Biochemist: The target is Tctex-1 from Coemansia, with this sequence: MSTDTAGTAPPDGLGYSVADIHKILRASVELAITPGEYRHAQLPTLHTNITTYADKKLAQLRPPNCKSIVTCTLVQNTGAGFHLANAMHWDGERDSVTTYKHETDGLVAVVSAYMVRCQ

The starting antibody Fv is: VH: QVQLQQSGPRLVRPSQTLSLTCAISGDSISRSRSLWSWIRQSPSRGLEWLGRTYVIIAGIDDYAVSVKSRITVNPDTSRNQFTLQLNSVTPEDTALYYCARMRLIFTSSSMYLDYWGQGTLVTVSS VL: QSALTQPASVSGSPGQSITISCTGTSSDVELIDKLSWYQQHPDKAPKVLLYEVSKRPSGVSSRFSGSKSGNTASLTISGLQAEDQADYHCSSEANLTEFVFGGGTKLTVL

Co-folded model of the target and the binder:
């Protein structure tokens, strides 16, 4: 309810900057993906490199009572398009999701970080 | 050929800020696969990595724990150079300082330093 | 001290092969898998010899080779020459947050 968040005491904040998470996701994708032709055999390596980088960098800024989930979706860019959506039942004052989309002529990459308080 | 040319003062008083500059020729500082790093060397500690910057993605730079509270590495893309700023120096910061280009091999998460500056001996004393 | 341990000194005669070791302070095999080696002559900056244990950059002699076993990496210099007399440093990357050096090894050519 919108009125529940209008109290005089500040809510418990995220404990990190969403802008910093977005920079980490952008770095994970842009460092891993080289310009060039789509190569299906390289996708497992790209997945691992992107998620590993993001996970290690997120560990440096997330609070101790926070867990993170990094997802990486890699799709050949054929022009057909696709759609991704999320549904979350959580505390929007304490939990967040940040997404970075990167598109080249041959590849679309969508990387998300879900930051969830555990307590 | 890639060359790194260092400049800056060789004597700094305690509590002041040490500032060194590394000018790059034969490469662009904004190349996305390179990080730009500072290292120092002393008889007591040997080679000690200090920090590095990702120029394109500022704000996710890495610094050694021993100096993290006092150090900044700043790129200057318009002059094709980067600087070291080390605040509140003490005599223990006396060392030979190097800048270097760091290559990231993303597939293995490994890094190495392929081009180094000539070195600048910095003395911190009263 | 450093997470990477090297012997303080090694020596060899011209024409022989010598080996310099670099050992992690823990059983962290990942640290050794990312190891690089540098040669440093007196009053000069280090120069990279090997990266990822055994890969040579362009222009580095094939007399320099690298290997690993368990938590130890080794630099081997075959056909030892007088100009190989220098300090040798190992280094590695920890968790994409920290770069570390070994203590260095002084090679004397007898």
């Amino acid at each position: 309810m919108s009125t529940d968040t209008a109290g005089t005491a500040p809510p418990d904040g995220l404990g990190y900057s969403v802008a910093d998470i977005h920079k980490i996701l952008r770095a994970s994708v842009e460092l891993a993906i080289t310009p060039g032709e789509y190569r299906h055999a390289q996708l497992p390596t790209l997945h691992t490199n992107i998620t590993t980088y993001a996970d290690k960098k997120l560990a440096q800024l997330r609070p101790p009572n926070c867990k993170s989930i990094v997802t990486c979706t890699l799709v050949q860019n054929t022009g057909a398009g696709f759609h991704l959506a999320n549904a979350m039942h959580w505390d929007g004052e304490r939990d967040s999701v940040t997404t970075y989309k990167h598109e080249t002529d041959g590849l679309v990459a969508v990387v998300s970080a879900y930051m969830v308080r555990c307590q | 050929q890639v060359q790194l040319q260092q400049s800056g003062p060789r004597l700094v008083r305690p509590s002041q800020t040490l500032s060194l500059t590394c000018a790059i020729s034969g490469d662009s500082i904004s190349r996305s696969r390179s990080l730009w790093s500072w290292i120092r060397q002393s008889p007591s500690r040997g080679l000690e990595w200090l920090g590095r910057t990702y120029v394109i993605i500022a704000g996710i730079d890495d610094y050694a724990v021993s100096v993290k509270s006092r150090i900044t590495v700043n790129p200057d893309t318009s002059r094709n150079q980067f600087t070291l700023q080390l605040n509140s120096v003490t005599p223990e910061d006396t060392a030979l300082y190097y800048c270097a280009r760091m290559r990231l091999i993303f597939t293995s998460s490994s890094m190495y330093l392929d081009y180094w500056g000539q070195g600048t001996l910095v003395t911190v004393s009263s | 001290q450093s997470a990477l341990t090297q012997p303080a000194s090694v020596s060899g005669s011209p024409g022989q092969s010598i080996t310099i070791s670099c050992t992690g302070t823990s059983s962290d095999v990942e640290l050794i898998d990312k190891l690089s080696w540098y040669q440093q002559h007196p009053d000069k900056a280090p120069k990279v010899l090997l990266y990822e244990v055994s890969k040579r950059p362009s222009g580095v002699s094939s007399r320099f080779s690298g290997s690993k076993s368990g938590n130890t990496a080794s630099l081997t210099i075959s056909g030892l020459q007088a100009e190989d007399q220098a300090d040798y440093h190992c280094s590695s990357e920890a968790n994409l947050t920290e770069f570390v050096f070994g203590g260095g090894t002084k090679l004397t050519v007898l």

Structural biologist: All the structures and binding effects here come from computer predictions, not measurements.

Biochemist: Numbering sequentially along each chain, what does VH F106Q do?

Structural biologist: It is predicted to weaken binding. In CDR-H3, the phenylalanine rests against target L31, A32, N49 and Y53, whereas the glutamine variant cannot be placed reliably on the target. A flexible, polar amide is probably a poor substitute for a ring on this largely hydrophobic patch. Phenylalanine stays.

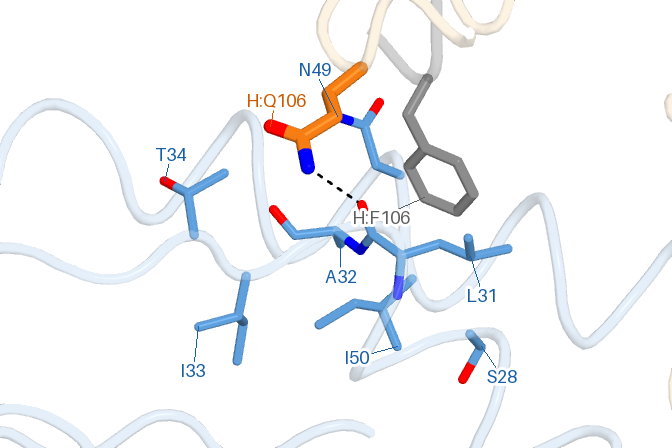
VH F106Q, with the old side chain in gray, the new one in orange and nearby target residues, including L31, A32 and N49, in blue. Throughout, dashed lines are the polar contacts of just the one model drawn; some don't hold up in repeat predictions, and the text doesn't count them.

Biochemist: What about VL N95D, in CDR-L3?

Structural biologist: Predicted binding hardly changes. The asparagine only grazes target K56, while aspartate forms a salt bridge with it. Meanwhile, VH Y54 loses its packing against target Y53, so the gain and loss may offset each other. The parent sequence keeps asparagine.

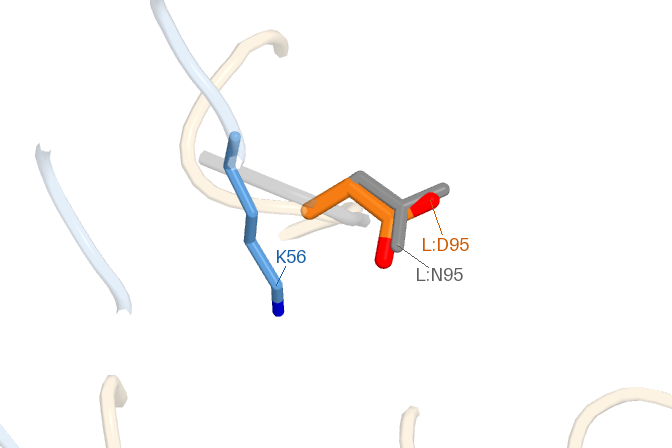
VL N95D beside target K56.

Biochemist: How does VH I57E fare?

Structural biologist: It is predicted to leave binding about the same, and is not kept. This CDR-H2 isoleucine lies against target K23 and A27; glutamate instead pairs with the positive charge of target R26. Nonpolar packing seems to be traded for a salt bridge of similar worth.

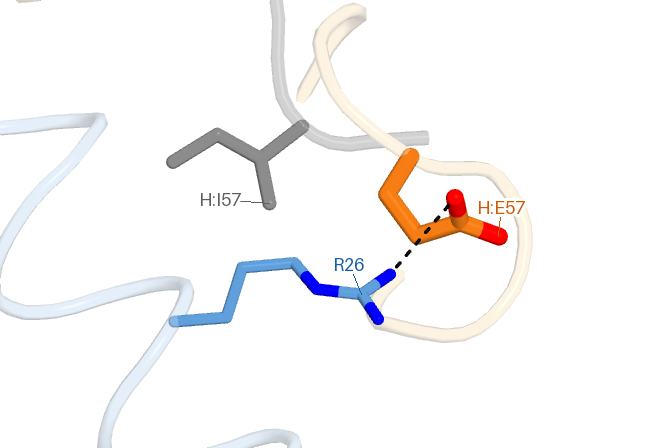
VH I57E and target R26, with the old binder laid onto the new pose.

Biochemist: And VH F106Y?

Structural biologist: Weaker binding is predicted, so phenylalanine remains. Its fit against target L31, A32, N49 and Y53 gives way to an uncertain arrangement of the complex. Tyrosine adds only a hydroxyl, which suggests that the site lacks either room or a hydrogen-bond partner for that group.

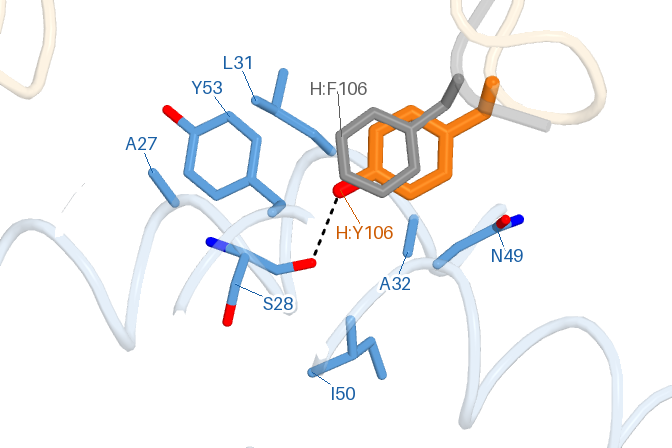
VH F106Y among target residues including L31, A32, N49 and Y53.

Biochemist: What happens with VH R33K, in CDR-H1?

Structural biologist: There is little change in predicted binding. Arginine hydrogen-bonds to the backbone of target L31 and leans on target T34. The shorter lysine only brushes both, and VH Y54 loses its packing with target Y53. Those contacts apparently add little overall, and the mutation is left out.

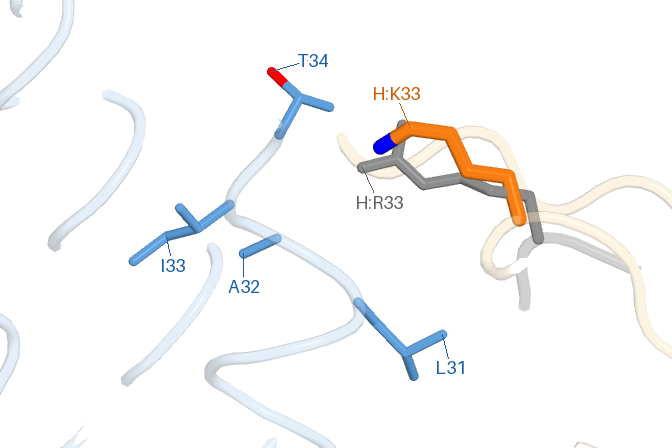
VH R33K near target L31, A32, I33 and T34.

Biochemist: What is the effect of VH L104K?

Structural biologist: This mutation is predicted to weaken binding and is dropped. The CDR-H3 leucine makes a hydrophobic contact with target L31, but with lysine no dependable binding arrangement emerges. A likely reason is the cost of taking a charge out of water to set it against a nonpolar side chain.

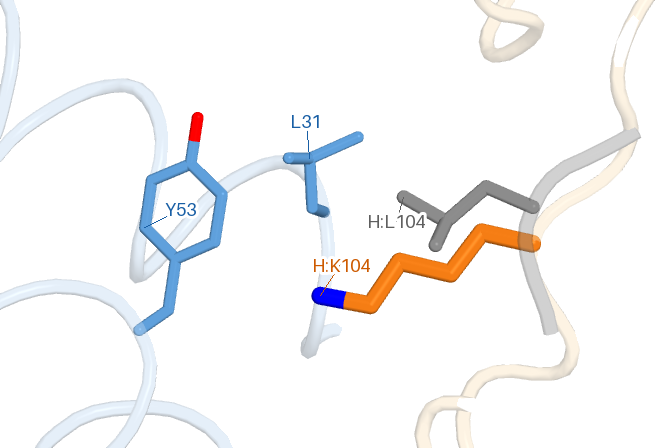
VH L104K with target L31 and Y53.

Biochemist: And VL T97V, in CDR-L3?

Structural biologist: Binding is expected to be essentially unchanged. Threonine and valine have similar shapes, and both sit against target Q60, so the threonine hydroxyl appears dispensable. The parent sequence is still the starting one.

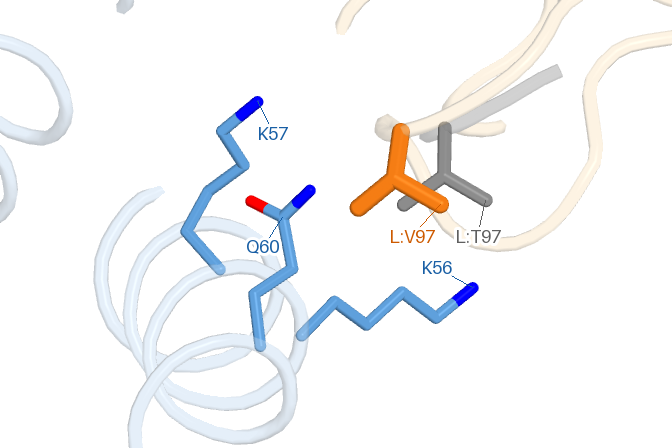
VL T97V alongside target K56, K57 and Q60.

Biochemist: How about VL L96D?

Structural biologist: That is predicted to weaken binding, so leucine stays. It nestles against target Y53 and K56, and its backbone hydrogen-bonds to target K57. The aspartate variant gives no trustworthy model of the complex. Despite the nearby positive charges, this CDR-L3 position probably needs nonpolar surface to cover the tyrosine ring and the hydrocarbon stem of target K56.

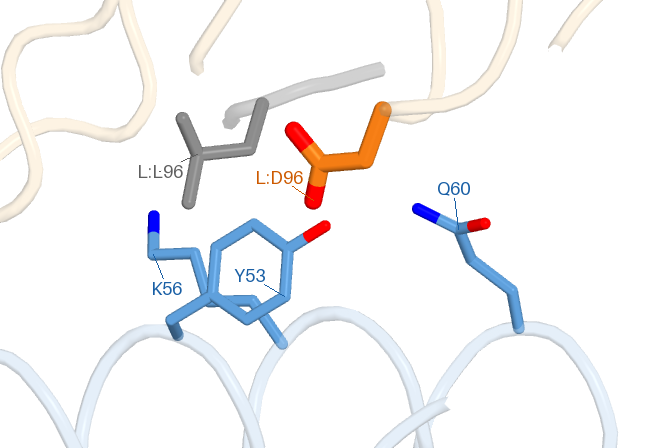
VL L96D with target Y53, K56 and Q60.

Biochemist: What does VH S109L do?

Structural biologist: It is predicted to strengthen binding. The CDR-H3 serine has no consistent contact with the target, whereas leucine reaches target N49 and T52 on a helix. The larger side chain plausibly buries surface that serine leaves open. This variant becomes the parent sequence.

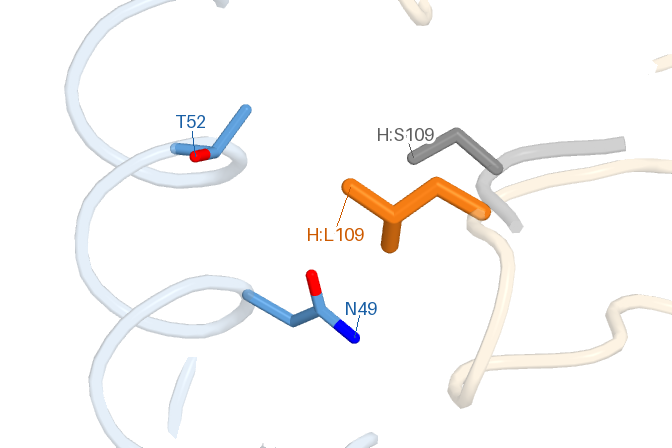
VH S109L beside target N49 and T52.

Biochemist: On that background, how does VH I60Y fare?

Structural biologist: Stronger binding is predicted, and the mutation is carried forward. The CDR-H2 isoleucine makes no lasting contact, but tyrosine lies against target K23, I24, A27 and K57 and hydrogen-bonds to target Y53. Its broad ring and polar tip seem suited to spanning the two helical stretches.

Nearby, target R26 gains a hydrogen bond with the VH I56 backbone and packing from VH I57. A salt bridge seen in the starting design, between VL E30 and target K56, also returns.

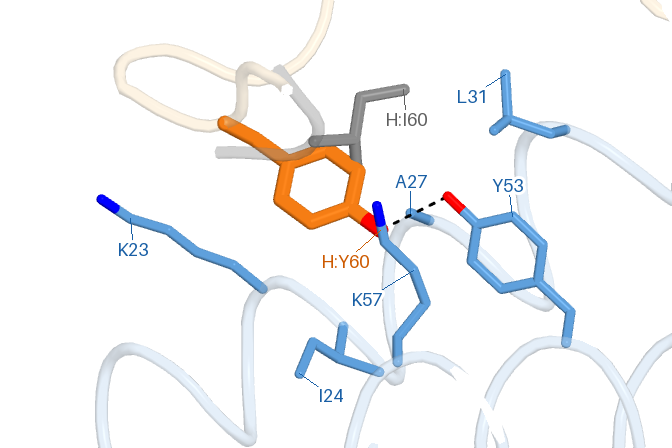
VH I60Y among target K23, I24, A27, L31, Y53 and K57.

Biochemist: What about VL N95S?

Structural biologist: It is predicted to weaken binding, so asparagine is retained. Both side chains merely skim target K56, and the local contacts do not explain the difference. The VH I56 backbone loses its hydrogen bond to target R26, but how that relates to the mutation is unclear.

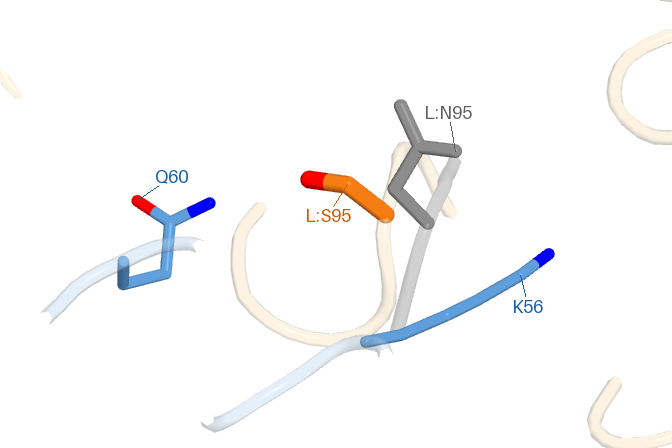
VL N95S near target K56 and Q60.

Biochemist: And VH R33G?

Structural biologist: Glycine is predicted to strengthen binding and joins the parent sequence. By this stage, the arginine only rests against target T34. Glycine forms a backbone-to-backbone hydrogen bond with target L31, while VH S32 hydrogen-bonds to the backbone of target I33 and VH L104 meets target Y53. The salt bridge from VH D62 to target K57 is lost, as is the packing of VL T97 on target Q60.

Since lysine here makes little difference, the benefit may come from shedding a long side chain and letting the loop settle against the target backbone.

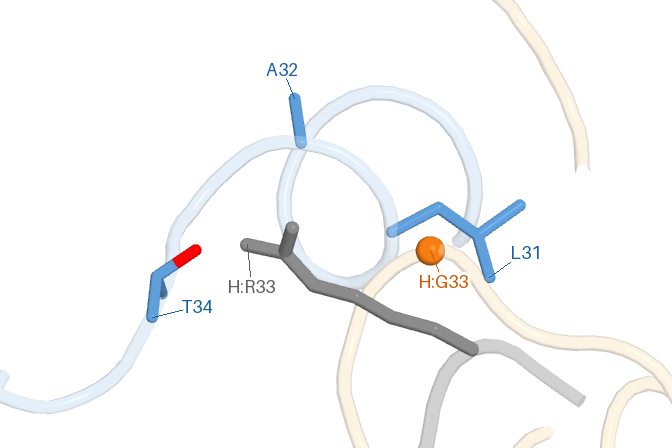
VH R33G with target L31, A32 and T34.

Biochemist: What happens with VL T97N?

Structural biologist: Binding is predicted to strengthen, and this variant becomes the parent sequence. Threonine now makes only glancing contact with target K57 and Q60, while asparagine hydrogen-bonds to that lysine. Its amide may supply polar reach that threonine and valine lack.

Target K57 also gains packing from VH L109 and loses it from VH Y60. Two backbone hydrogen bonds disappear, from VL N95 to target Q60 and from VL L96 to target K57, so the new bond is part of a wider rearrangement.

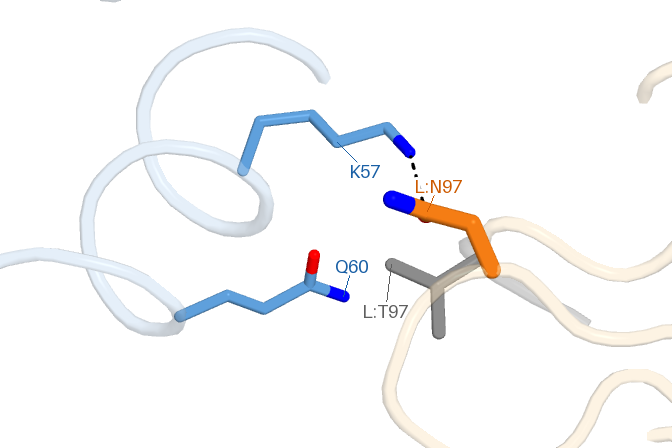
VL T97N beside target K57 and Q60.

Biochemist: How does VH F106V fare?

Structural biologist: It is predicted to weaken binding greatly and is not kept. Valine still touches target N49 and Y53 but loses the ring's contacts with target L31 and A32. The hydrogen bond between VH G33 and target L31 goes too, along with the salt bridge from VL E30 to target K56. Taken with glutamine and tyrosine, this suggests that the site needs both the reach and the nonpolar tip of phenylalanine.

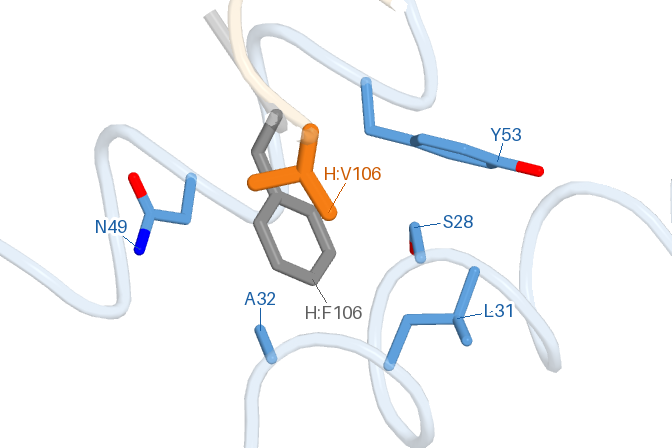
VH F106V among target S28, L31, A32, N49 and Y53.

Biochemist: Which design comes out best overall?

Structural biologist: The one with VH R33G/I60Y/S109L and VL T97N, which is predicted to bind far more strongly than the start, with a confidently modelled interface. Its sequence is: VH: QVQLQQSGPRLVRPSQTLSLTCAISGDSISRSGSLWSWIRQSPSRGLEWLGRTYVIIAGYDDYAVSVKSRITVNPDTSRNQFTLQLNSVTPEDTALYYCARMRLIFTSLSMYLDYWGQGTLVTVSS VL: QSALTQPASVSGSPGQSITISCTGTSSDVELIDKLSWYQQHPDKAPKVLLYEVSKRPSGVSSRFSGSKSGNTASLTISGLQAEDQADYHCSSEANLNEFVFGGGTKLTVL

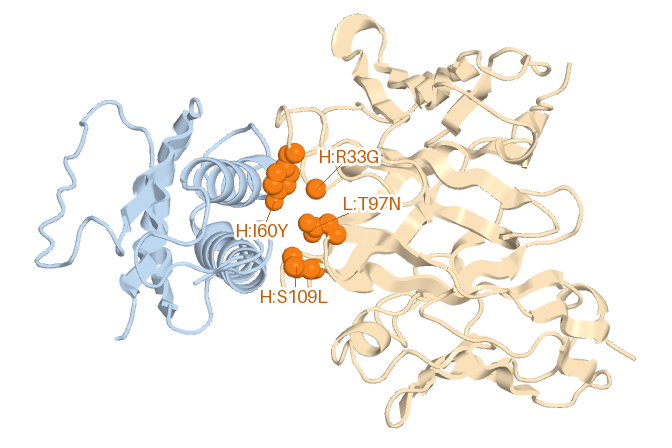
The whole final complex, with the target in pale blue, the binder in pale orange and side chains that differ from the start as orange spheres.

Biochemist: So what does this target want from a binder?

Structural biologist: The predictions favor hydrophobic cover for the helical surface around target L31 and Y53. That means phenylalanine at VH 106 and leucines at VH 104 and VH 109, the latter ending up against target Y53, K56 and K57. Tyrosine at VH 60 combines packing with a hydrogen bond, while VH Y54 and VH I57 help cover target L31.

Around that core, they favor glycine at VH 33 for backbone pairing and asparagine at VL 97 for a hydrogen bond to target K57, with VL E30 pairing with target K56.

They disfavor glutamine, tyrosine or valine at VH 106, lysine at VH 104, aspartate in place of VL L96 and serine in place of VL N95. New salt bridges from VH 57 or VL 95 bring no predicted gain, so a nearby opposite charge is not reason enough for a mutation.